The starting design was a 120-residue nanobody set against a largely helical surface of YhbY, a ribosome assembly RNA-binding protein from Gemmatimonadota. All structures and binding outcomes described here were computed, not measured.

Target sequence: MTTSPTTGKERAQLRAEANRLTATVHVGHQGADDSAVRSLDDVLRTQELVKVSLSKNAETNPKELARQLAVSTRSEVVQVIGRTATFYRHNPKLKRKDGVRPRV

Starting design: EVQLVESGGGLVQAGGSLRLSCAASGFTIKDYVATWYRQAPGKEREWVAAINDEGAAAYADSVKGRFTISRDNSKNTVYLQMNSLKPEDTAVYYCNVYKILSDGRTLSYWGQGTQVTVSS

Computed backbone of the complex, before any changes:
């Protein structure tokens, strides 16, 4: 099982959570290359919501770069603000029944 | 014995079309994310399009609306349909497939590339 489309309500909740995140992945001027895809996927394995900073020197606009990364990591783009993008990927191995949110 | 081979490149006039193929042998492509890159002389390699194992696709702004990535798992092949070609599309086109195993390791294969030349 990979990702499923999120609802408008779910997306609004994810955007609210994304506002509290600090970017933990940086994508350089070469955009969605192997290194960038690997870095984002590594964090998505333990955190369902990940904020990424996108280099100003990349030729690809932020929204398109975010779509490229989302396809490559099987994730969804939650929002793009300036040169940041936040990604969501459901991880069924992360449990919320104990009141713990998926790690971010 | 494991190979990923691009084909379908060639010389075409501006406005024309080509269909690139990326055929895998020695392994099954269905669980992989496939990506086309291209590289023109003197330039850095550029991401062009990707398709994941669920069929979702994304495109670089420079090719959106003109190129279509697709996959046919029964033929173990990924395609790039290139329409309305422009001289700036001239490049060697490379296919990459990768998947990330449950333990975090990455399996990744690259083809040798196929030349596309678009004349005006």
């Amino acid at each position: 099982m990979t990702t499923s489309p999120t609802t408008g309500k779910e997306r609004a909740q994810l955007r609210a959570e994304a506002n509290r995140l600090t970017a933990t992945v940086h994508v350089g001027h070469q955009g969605a290359d192997d290194s960038a895809v690997r870095s984002l996927d590594d964090v998505l394995r333990t955190q369902e919501l990940v904020k990424v900073s996108l280099s100003k020197n990349a030729e690809t606009n932020p929204k398109e770069l975010a779509r490229q990364l989302a396809v490559s990591t099987r994730s969804e783009v939650v929002q793009v603000i300036g040169r940041t993008a936040t990604f969501y990927r459901h991880n069924p191995k992360l449990k919320r029944k104990d009141g713990v949110r998926p790690r971010v | 014995e494991v190979q990923l081979v691009e084909s379908g490149g060639g010389l075409v006039q501006a406005g024309g079309s080509l269909r690139l193929s990326c055929a895998a042998s020695g392994f099954t492509i269905k669980d992989y994310v496939a990506t086309w890159y291209r590289q023109a002389p003197g330039k850095e390699r550029e991401w062009v399009a990707a398709i994941n194992d669920e069929g979702a696709a994304a495109y670089a702004d420079s090719v959106k609306g003109r190129f279509t990535i697709s996959r046919d798992n029964s033929k173990n092949t990924v395609y790039l349909q290139m329409n309305s070609l422009k001289p700036e599309d001239t490049a060697v086109y490379y296919c990459n497939v990768y998947k990330i195993l449950s333990d975090g390791r990455t399996l990744s294969y690259w083809g040798q590339g196929t030349q596309v030349t678009v004349s005006s």

Residues are numbered sequentially along each chain, not by an antibody scheme, and all edits were to the binder. In CDR1, Val33 rested on target Ser72, and the Asp31 backbone hydrogen-bonded to target Arg74. In CDR2, Asp53 formed a salt bridge with that arginine, Asn52 bonded to the backbone of target Val71, and Ala58 lay against target Arg67 and Val71. Framework Trp47 met target Gln68. In CDR3, Tyr98 spanned target Val37 and Ser72, while Ile100, Leu101 and Thr106 reached target Asp41, Arg45 and Arg38, respectively.

## Trial 1: Val33 and Asp53

Leucine in place of Val33, with alanine in place of Asp53, ranked far worse than the starting design. No reliable pose emerged. Alanine could not keep the salt bridge to target Arg74, and the larger leucine may have crowded target Ser72, but the two effects could not be separated.

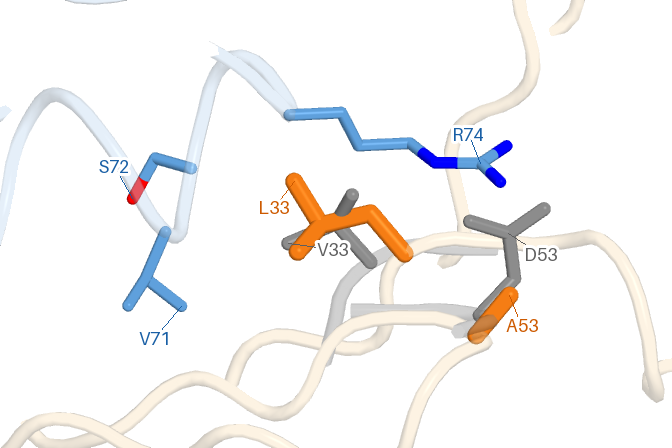
Leucine in place of Val33 and alanine in place of Asp53, with old side chains gray, new ones orange, and target Val71, Ser72 and Arg74 blue. Each close-up shows one of several predicted models, with close polar atoms joined by dashes; only those that persist from model to model count as bonds in the text.

## Trial 2: Val33 and Ala58

With glutamate in place of Val33 and isoleucine in place of Ala58, predicted affinity fell sharply. The binder could not be placed with confidence. Glutamate may have buried a charge beside target Ser72, while isoleucine added bulk where only a methyl group had met target Arg67 and Val71.

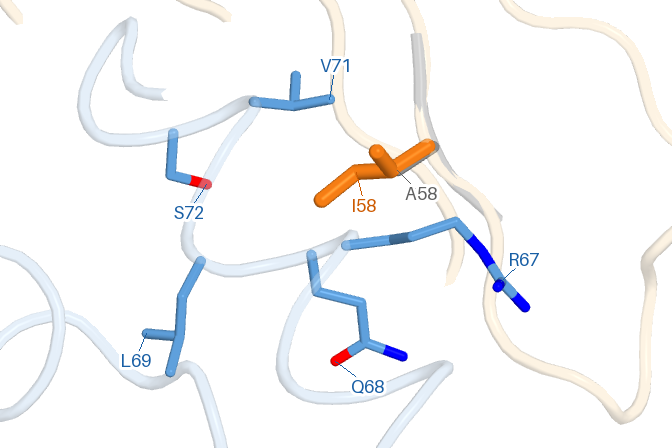
Isoleucine in place of Ala58, laid onto the earlier pose near target Arg67, Gln68 and Val71.

## Trial 3: Ala58

Tryptophan in place of Ala58 was predicted to bind far more weakly. This edit alone left the complex without a dependable pose. Alanine had sat directly against the target helix carrying Arg67 and Val71, which probably left no room for an indole ring.

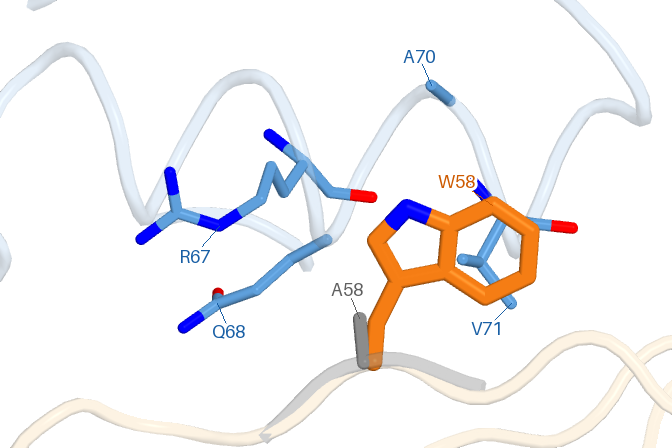
Tryptophan in place of Ala58, laid onto the earlier pose near target Arg67, Ala70 and Val71.

## Trial 4: Ala58 and Thr106

Isoleucine in place of both Ala58 and Thr106 ranked far worse, so the starting design remained the working design. The pose was again uncertain. Position 106 lost the hydroxyl suited to bonding with target Arg38, although crowding of target Arg67 and Val71 by Ile58 could have been enough to explain the result.

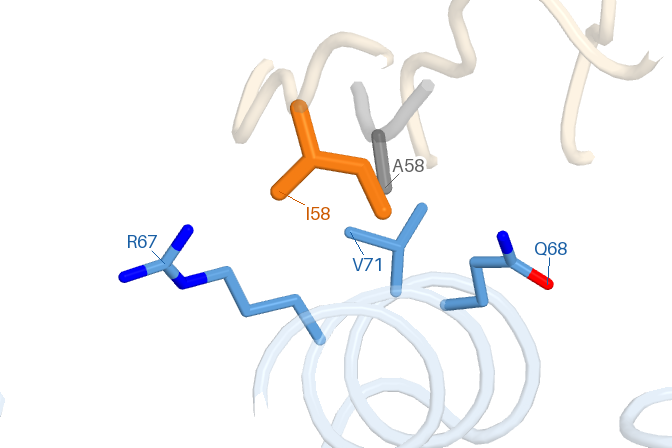
Isoleucine in place of Ala58, with target Arg67, Gln68 and Val71.

## Trial 5: Tyr32

Alanine in place of Tyr32 ranked better and entered the working design. Neither residue at this CDR1 position touched the target consistently. Elsewhere, the binder's Tyr59 backbone gained a hydrogen bond to target Arg67 and its Ser108 gained one to target Asp34, while its Leu101 backbone lost one to target Arg45. The benefit was presumably indirect, perhaps because removing the ring let the loops settle differently.

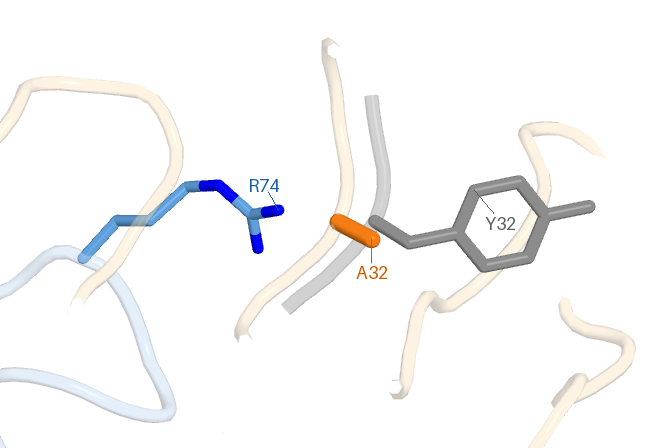
Alanine in place of Tyr32, with target Arg74.

## Trial 6: Leu101

Valine in place of Leu101 left predicted affinity essentially unchanged and was not kept. Both residues only grazed target Arg45, so shortening this CDR3 side chain probably gave up little. A backbone hydrogen bond from binder Gly104 to target Arg38 disappeared without evident cost.

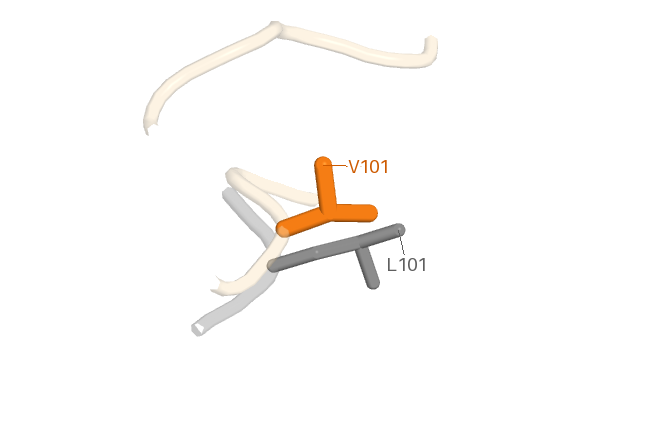
Valine in place of Leu101, with no target residue close enough to be drawn.

## Trial 7: Glu54 and Thr106

Leucine in place of both Glu54 and Thr106 was predicted to bind more tightly, and both edits were carried forward. Glu54 in CDR2 had only brushed target Met1 and Arg74, whereas Leu54 lay against Arg74. Thr106 had by now only slight contact with target Arg38, whereas Leu106 rested on both Asp34 and Arg38 of the target.

Binder Tyr98 also gained packing against target Ser72, and the backbones of binder Leu101 and Ser102 bonded to target Arg45. Charged side chains have nonpolar stems, which the leucines plausibly covered, but neither edit could be credited alone.

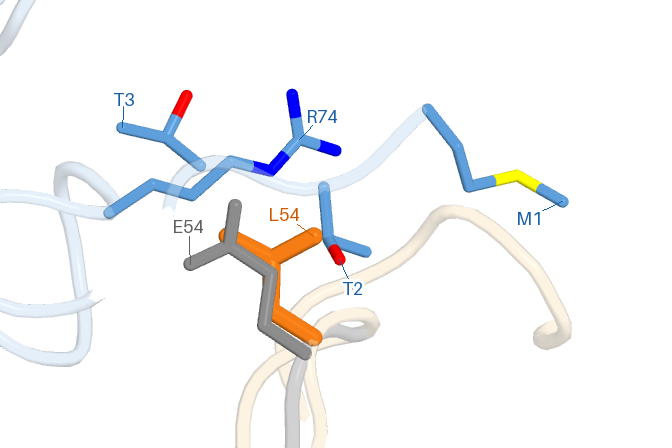
Leucine in place of Glu54, with target Met1, Thr2, Thr3 and Arg74.

## Trial 8: Tyr98

Proline in place of Tyr98 was expected to reduce affinity greatly. Tyrosine had leaned on target Val37 and Ser72 and hydrogen-bonded to the serine's backbone and side chain. The variant had no trustworthy pose. Proline lacks both the reach and the hydrogen-bond donor, and its rigid ring may also have distorted CDR3.

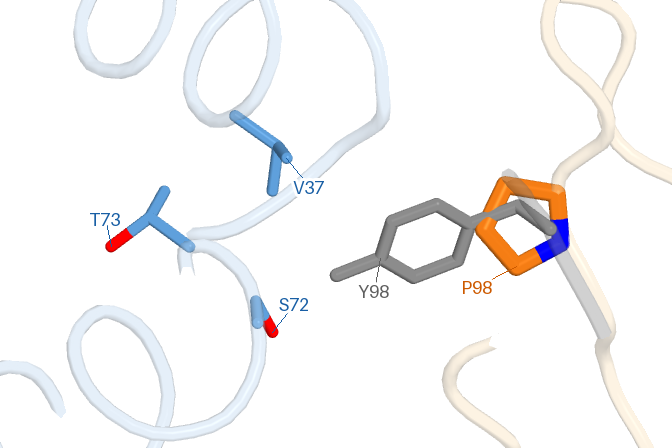
Proline in place of Tyr98, laid onto the earlier pose near target Val37, Ser72 and Thr73.

## Trial 9: Val33

Serine in place of Val33 ranked about level with the working design and was not adopted. The contact with target Ser72 lapsed, as did those from binder Asp31 and Asn52 to target Arg74 and from binder Tyr98 to target Val37. The contacts did not explain why these losses cost so little.

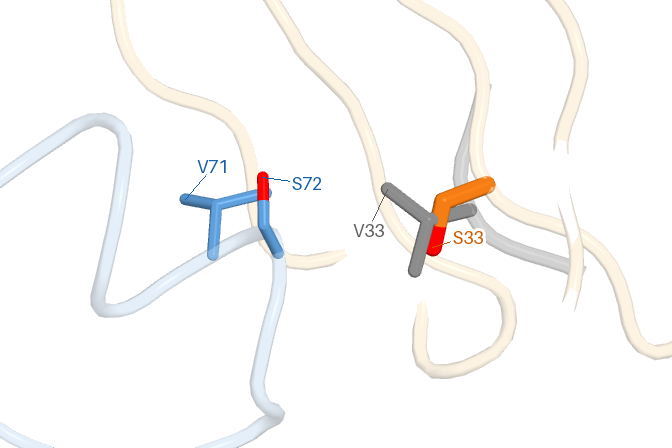
Serine in place of Val33, with target Val71 and Ser72.

## Trial 10: Ala58

With valine in place of Ala58, predicted affinity fell steeply. In the working design, alanine touched target Arg67. Valine reached target Val71 as well, but binder Leu54 came away from target Arg74. The branched side chain may have propped CDR2 off the helix, so that an added contact meant a poorer fit.

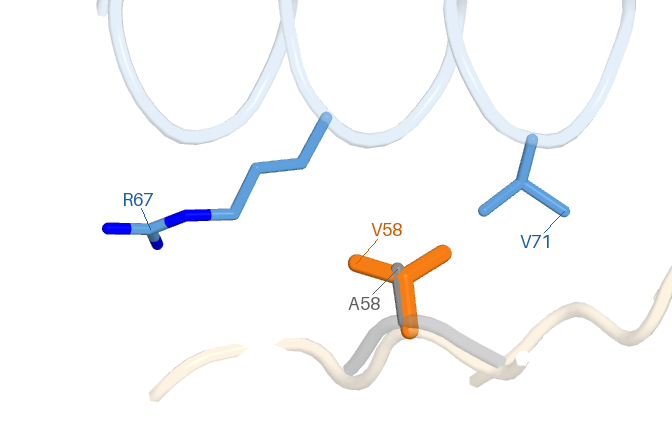
Valine in place of Ala58, with target Arg67 and Val71.

## Trial 11: Leu106

Tyrosine in place of Leu106 ranked worse. It preserved the packing against target Asp34 and Arg38 and added a hydrogen bond to the aspartate, but binder Tyr98 lost its bond to the backbone of target Ser72. Accommodating the longer ring may have disturbed that part of CDR3.

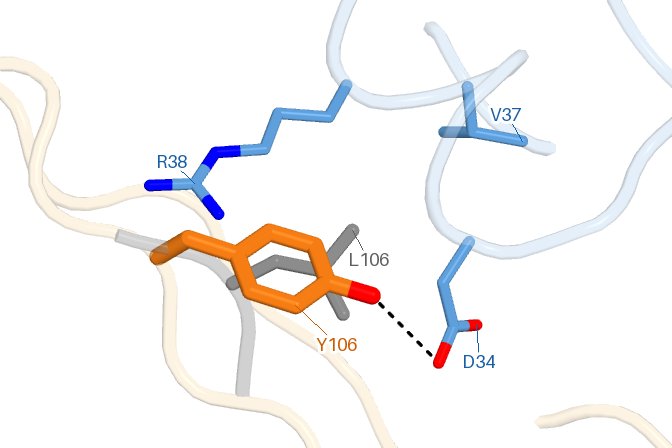
Tyrosine in place of Leu106, with target Asp34, Val37 and Arg38.

## Trial 12: Gly104 and Ser108

Alanine in place of Gly104, together with aspartate in place of Ser108, was predicted to bind much more weakly. In CDR3, Gly104 had skimmed target Arg38 and Arg45, and Ser108 had hydrogen-bonded to target Asp34. The variant took a different pose, with Ala104 just reaching target Arg67 and Asp108 forming a hydrogen bond to target Asn61 and a salt bridge with target Lys63. Repulsion from target Asp34 could have disfavored the original pose, as could the loss of glycine's flexibility.

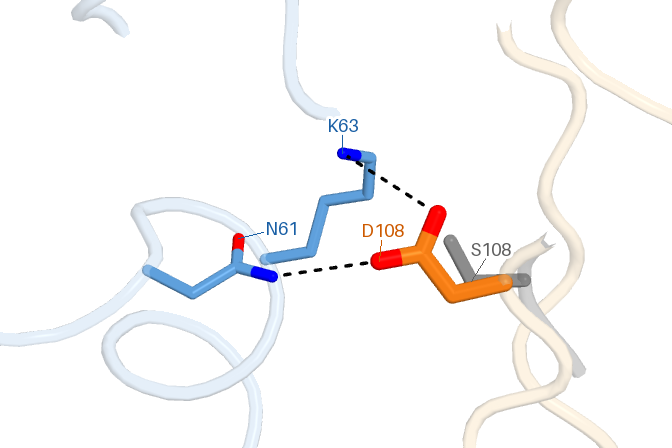
Aspartate in place of Ser108, with the old binder laid onto the new pose near target Asn61 and Lys63.

## Trial 13: Leu54 and Ala58

Glycine in place of Leu54 and valine in place of Ala58 together ranked far worse. No convincing pose was found. Glycine removed the side chain covering target Arg74, but valine beside target Arg67 had already been very costly alone, so glycine's share remained unknown.

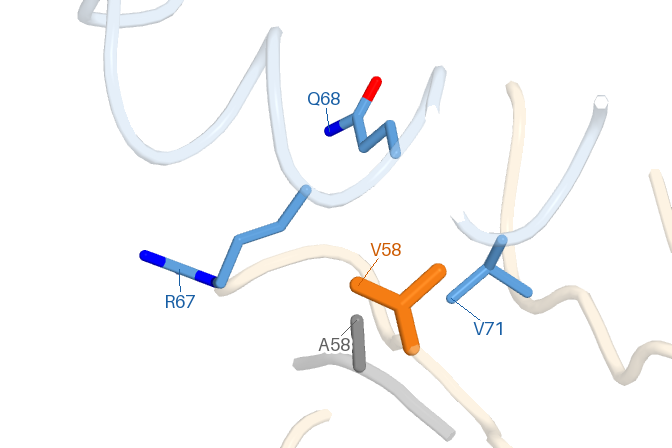
Valine in place of Ala58, with target Arg67, Gln68 and Val71.

## Trial 14: Ala50

Tyrosine in place of Ala50 caused a large fall in predicted affinity. This CDR2 alanine had fitted against target Val71, and the variant had no well-defined pose. An aromatic ring probably could not fit in the gap that the methyl group had filled.

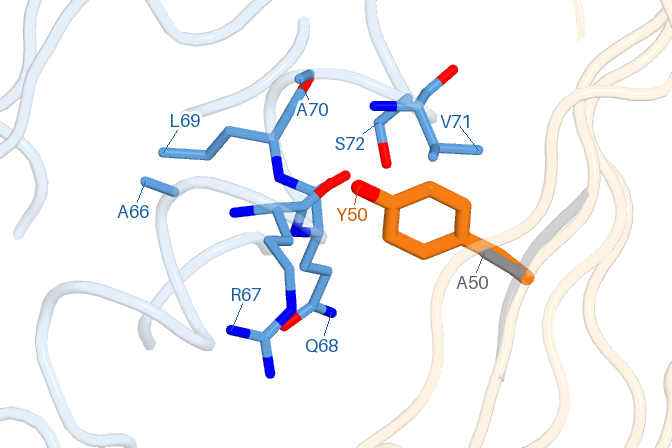
Tyrosine in place of Ala50, laid onto the earlier pose near target Arg67, Gln68, Val71 and Ser72.

## Trial 15: Leu106

Histidine in place of Leu106 was expected to reduce affinity. It stayed against target Arg38 and hydrogen-bonded to target Arg38 and Asp42, but gave up leucine's packing against target Asp34. The pose shifted, and binder Trp47, Leu54 and Tyr98 lost contacts with target Glu64, Arg74 and the Ser72 backbone, respectively. As with tyrosine here, new polar bonds apparently did not repay losses elsewhere.

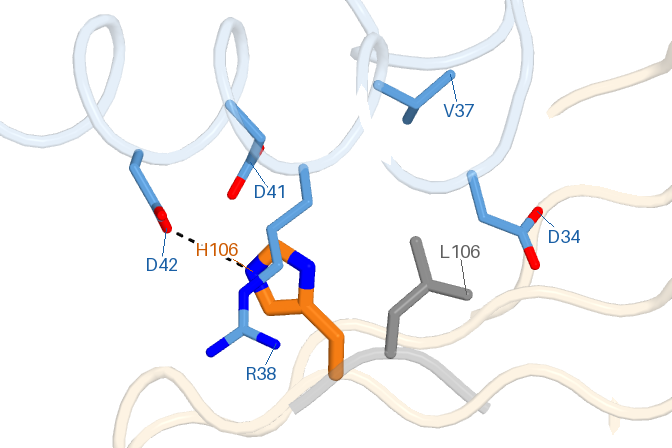
Histidine in place of Leu106, with target Asp34, Arg38 and Asp42.

## Trial 16: Val33 and Ile51

Leucine in place of Val33, combined with valine in place of Ile51, ranked far worse. Leu33 touched target Val71 as well as Ser72, while position 51 in CDR2 hardly met that valine before or after. Packing was lost between binder Asn52 and target Arg74 and between binder Tyr98 and target Ser72. Leucine may have displaced its neighbors, although Val51 could also have altered the support beneath CDR2.

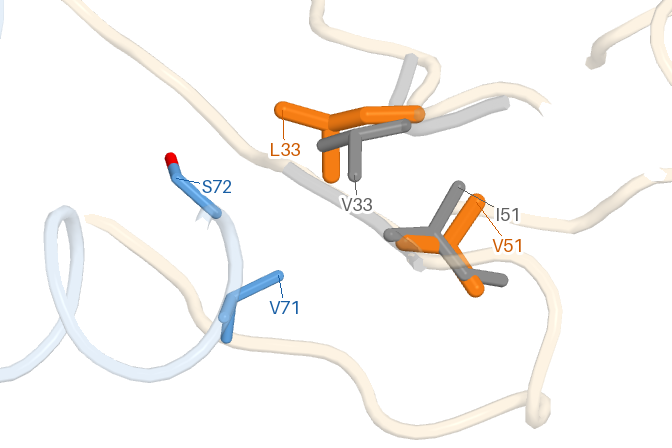
Leucine in place of Val33 and valine in place of Ile51, with target Val71 and Ser72.

## Trial 17: Val33 and Tyr98

With serine in place of Val33 and arginine in place of Tyr98, predicted affinity rose, and both edits joined the working design. Arg98 kept the packing against target Val37 but traded tyrosine's contacts with target Ser72 for a salt bridge to target Asp34 and a hydrogen bond to the backbone of target Ala32. Ser33 only grazed target Ser72, where valine had rested. Binder Leu106 gained contact with target Val37, while binder Asn52 lost its packing against target Arg74.

Serine alone had made little difference to the same design, so the gain probably came from arginine, whose long stem and charged tip suit a valine beside an aspartate. The smaller serine may still have helped accommodate it.

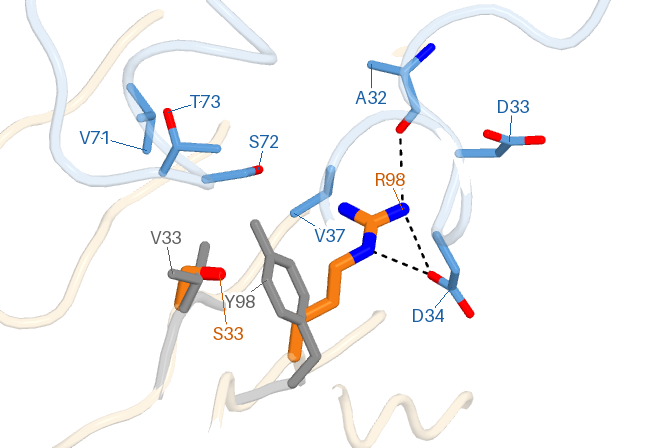
Arginine in place of Tyr98 and serine in place of Val33, with target Ala32, Asp34, Val37 and Ser72.

## Trial 18: Ala58 and Ser102

Glutamine in place of Ala58, with lysine in place of Ser102, was predicted to bind more weakly, and neither edit was kept. Gln58 touched target Val71 in addition to Arg67, while Lys102 retained the backbone bond to target Arg45. Crowding at position 58 was again plausible, perhaps eased by glutamine's flexibility, but lysine also brought a positive charge near a target arginine.

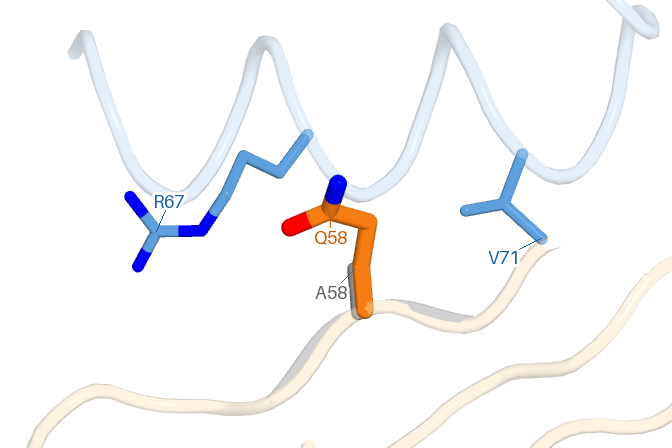
Glutamine in place of Ala58, with target Arg67 and Val71.

## The final design and the target's preferences

The best design came from trial 17 and ranked far better than the start, with a confidently predicted interface. It carried alanine in place of Tyr32, serine in place of Val33, arginine in place of Tyr98, and leucine in place of both Glu54 and Thr106.

Final design: EVQLVESGGGLVQAGGSLRLSCAASGFTIKDASATWYRQAPGKEREWVAAINDLGAAAYADSVKGRFTISRDNSKNTVYLQMNSLKPEDTAVYYCNVRKILSDGRLLSYWGQGTQVTVSS

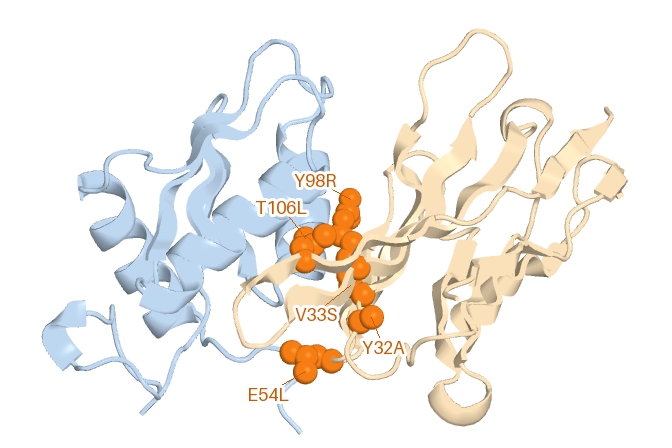
The final complex, with the target pale blue, the binder pale orange and side chains that differ from the start as orange spheres.

Against the target helix bearing Arg67 and Val71, the predictions favored a close fit, with alanine at binder positions 50 and 58, flanked by Trp47 packing and hydrogen bonds from Asn52 and the Tyr59 backbone. Target Arg74 was met by an acid at position 53, a leucine at 54 and the Asp31 backbone. Around target Asp34, Val37 and Arg38, the favored binder combined a long cationic side chain at 98, an aliphatic one at 106 and a small hydrogen-bond donor at 108. Its Ile100 covered target Asp41, and its CDR3 backbone held target Arg38 and Arg45.

The predictions argued against enlarging the binder's Ala50 or Ala58, against proline at 98, and against polar rings at 106. Leucine or glutamate at 33, alanine at 53 and aspartate at 108 were also suspect, though each appeared only alongside another edit. Extra bulk or a new hydrogen bond was generally disfavored when it came with a disturbed fit across the rest of the interface.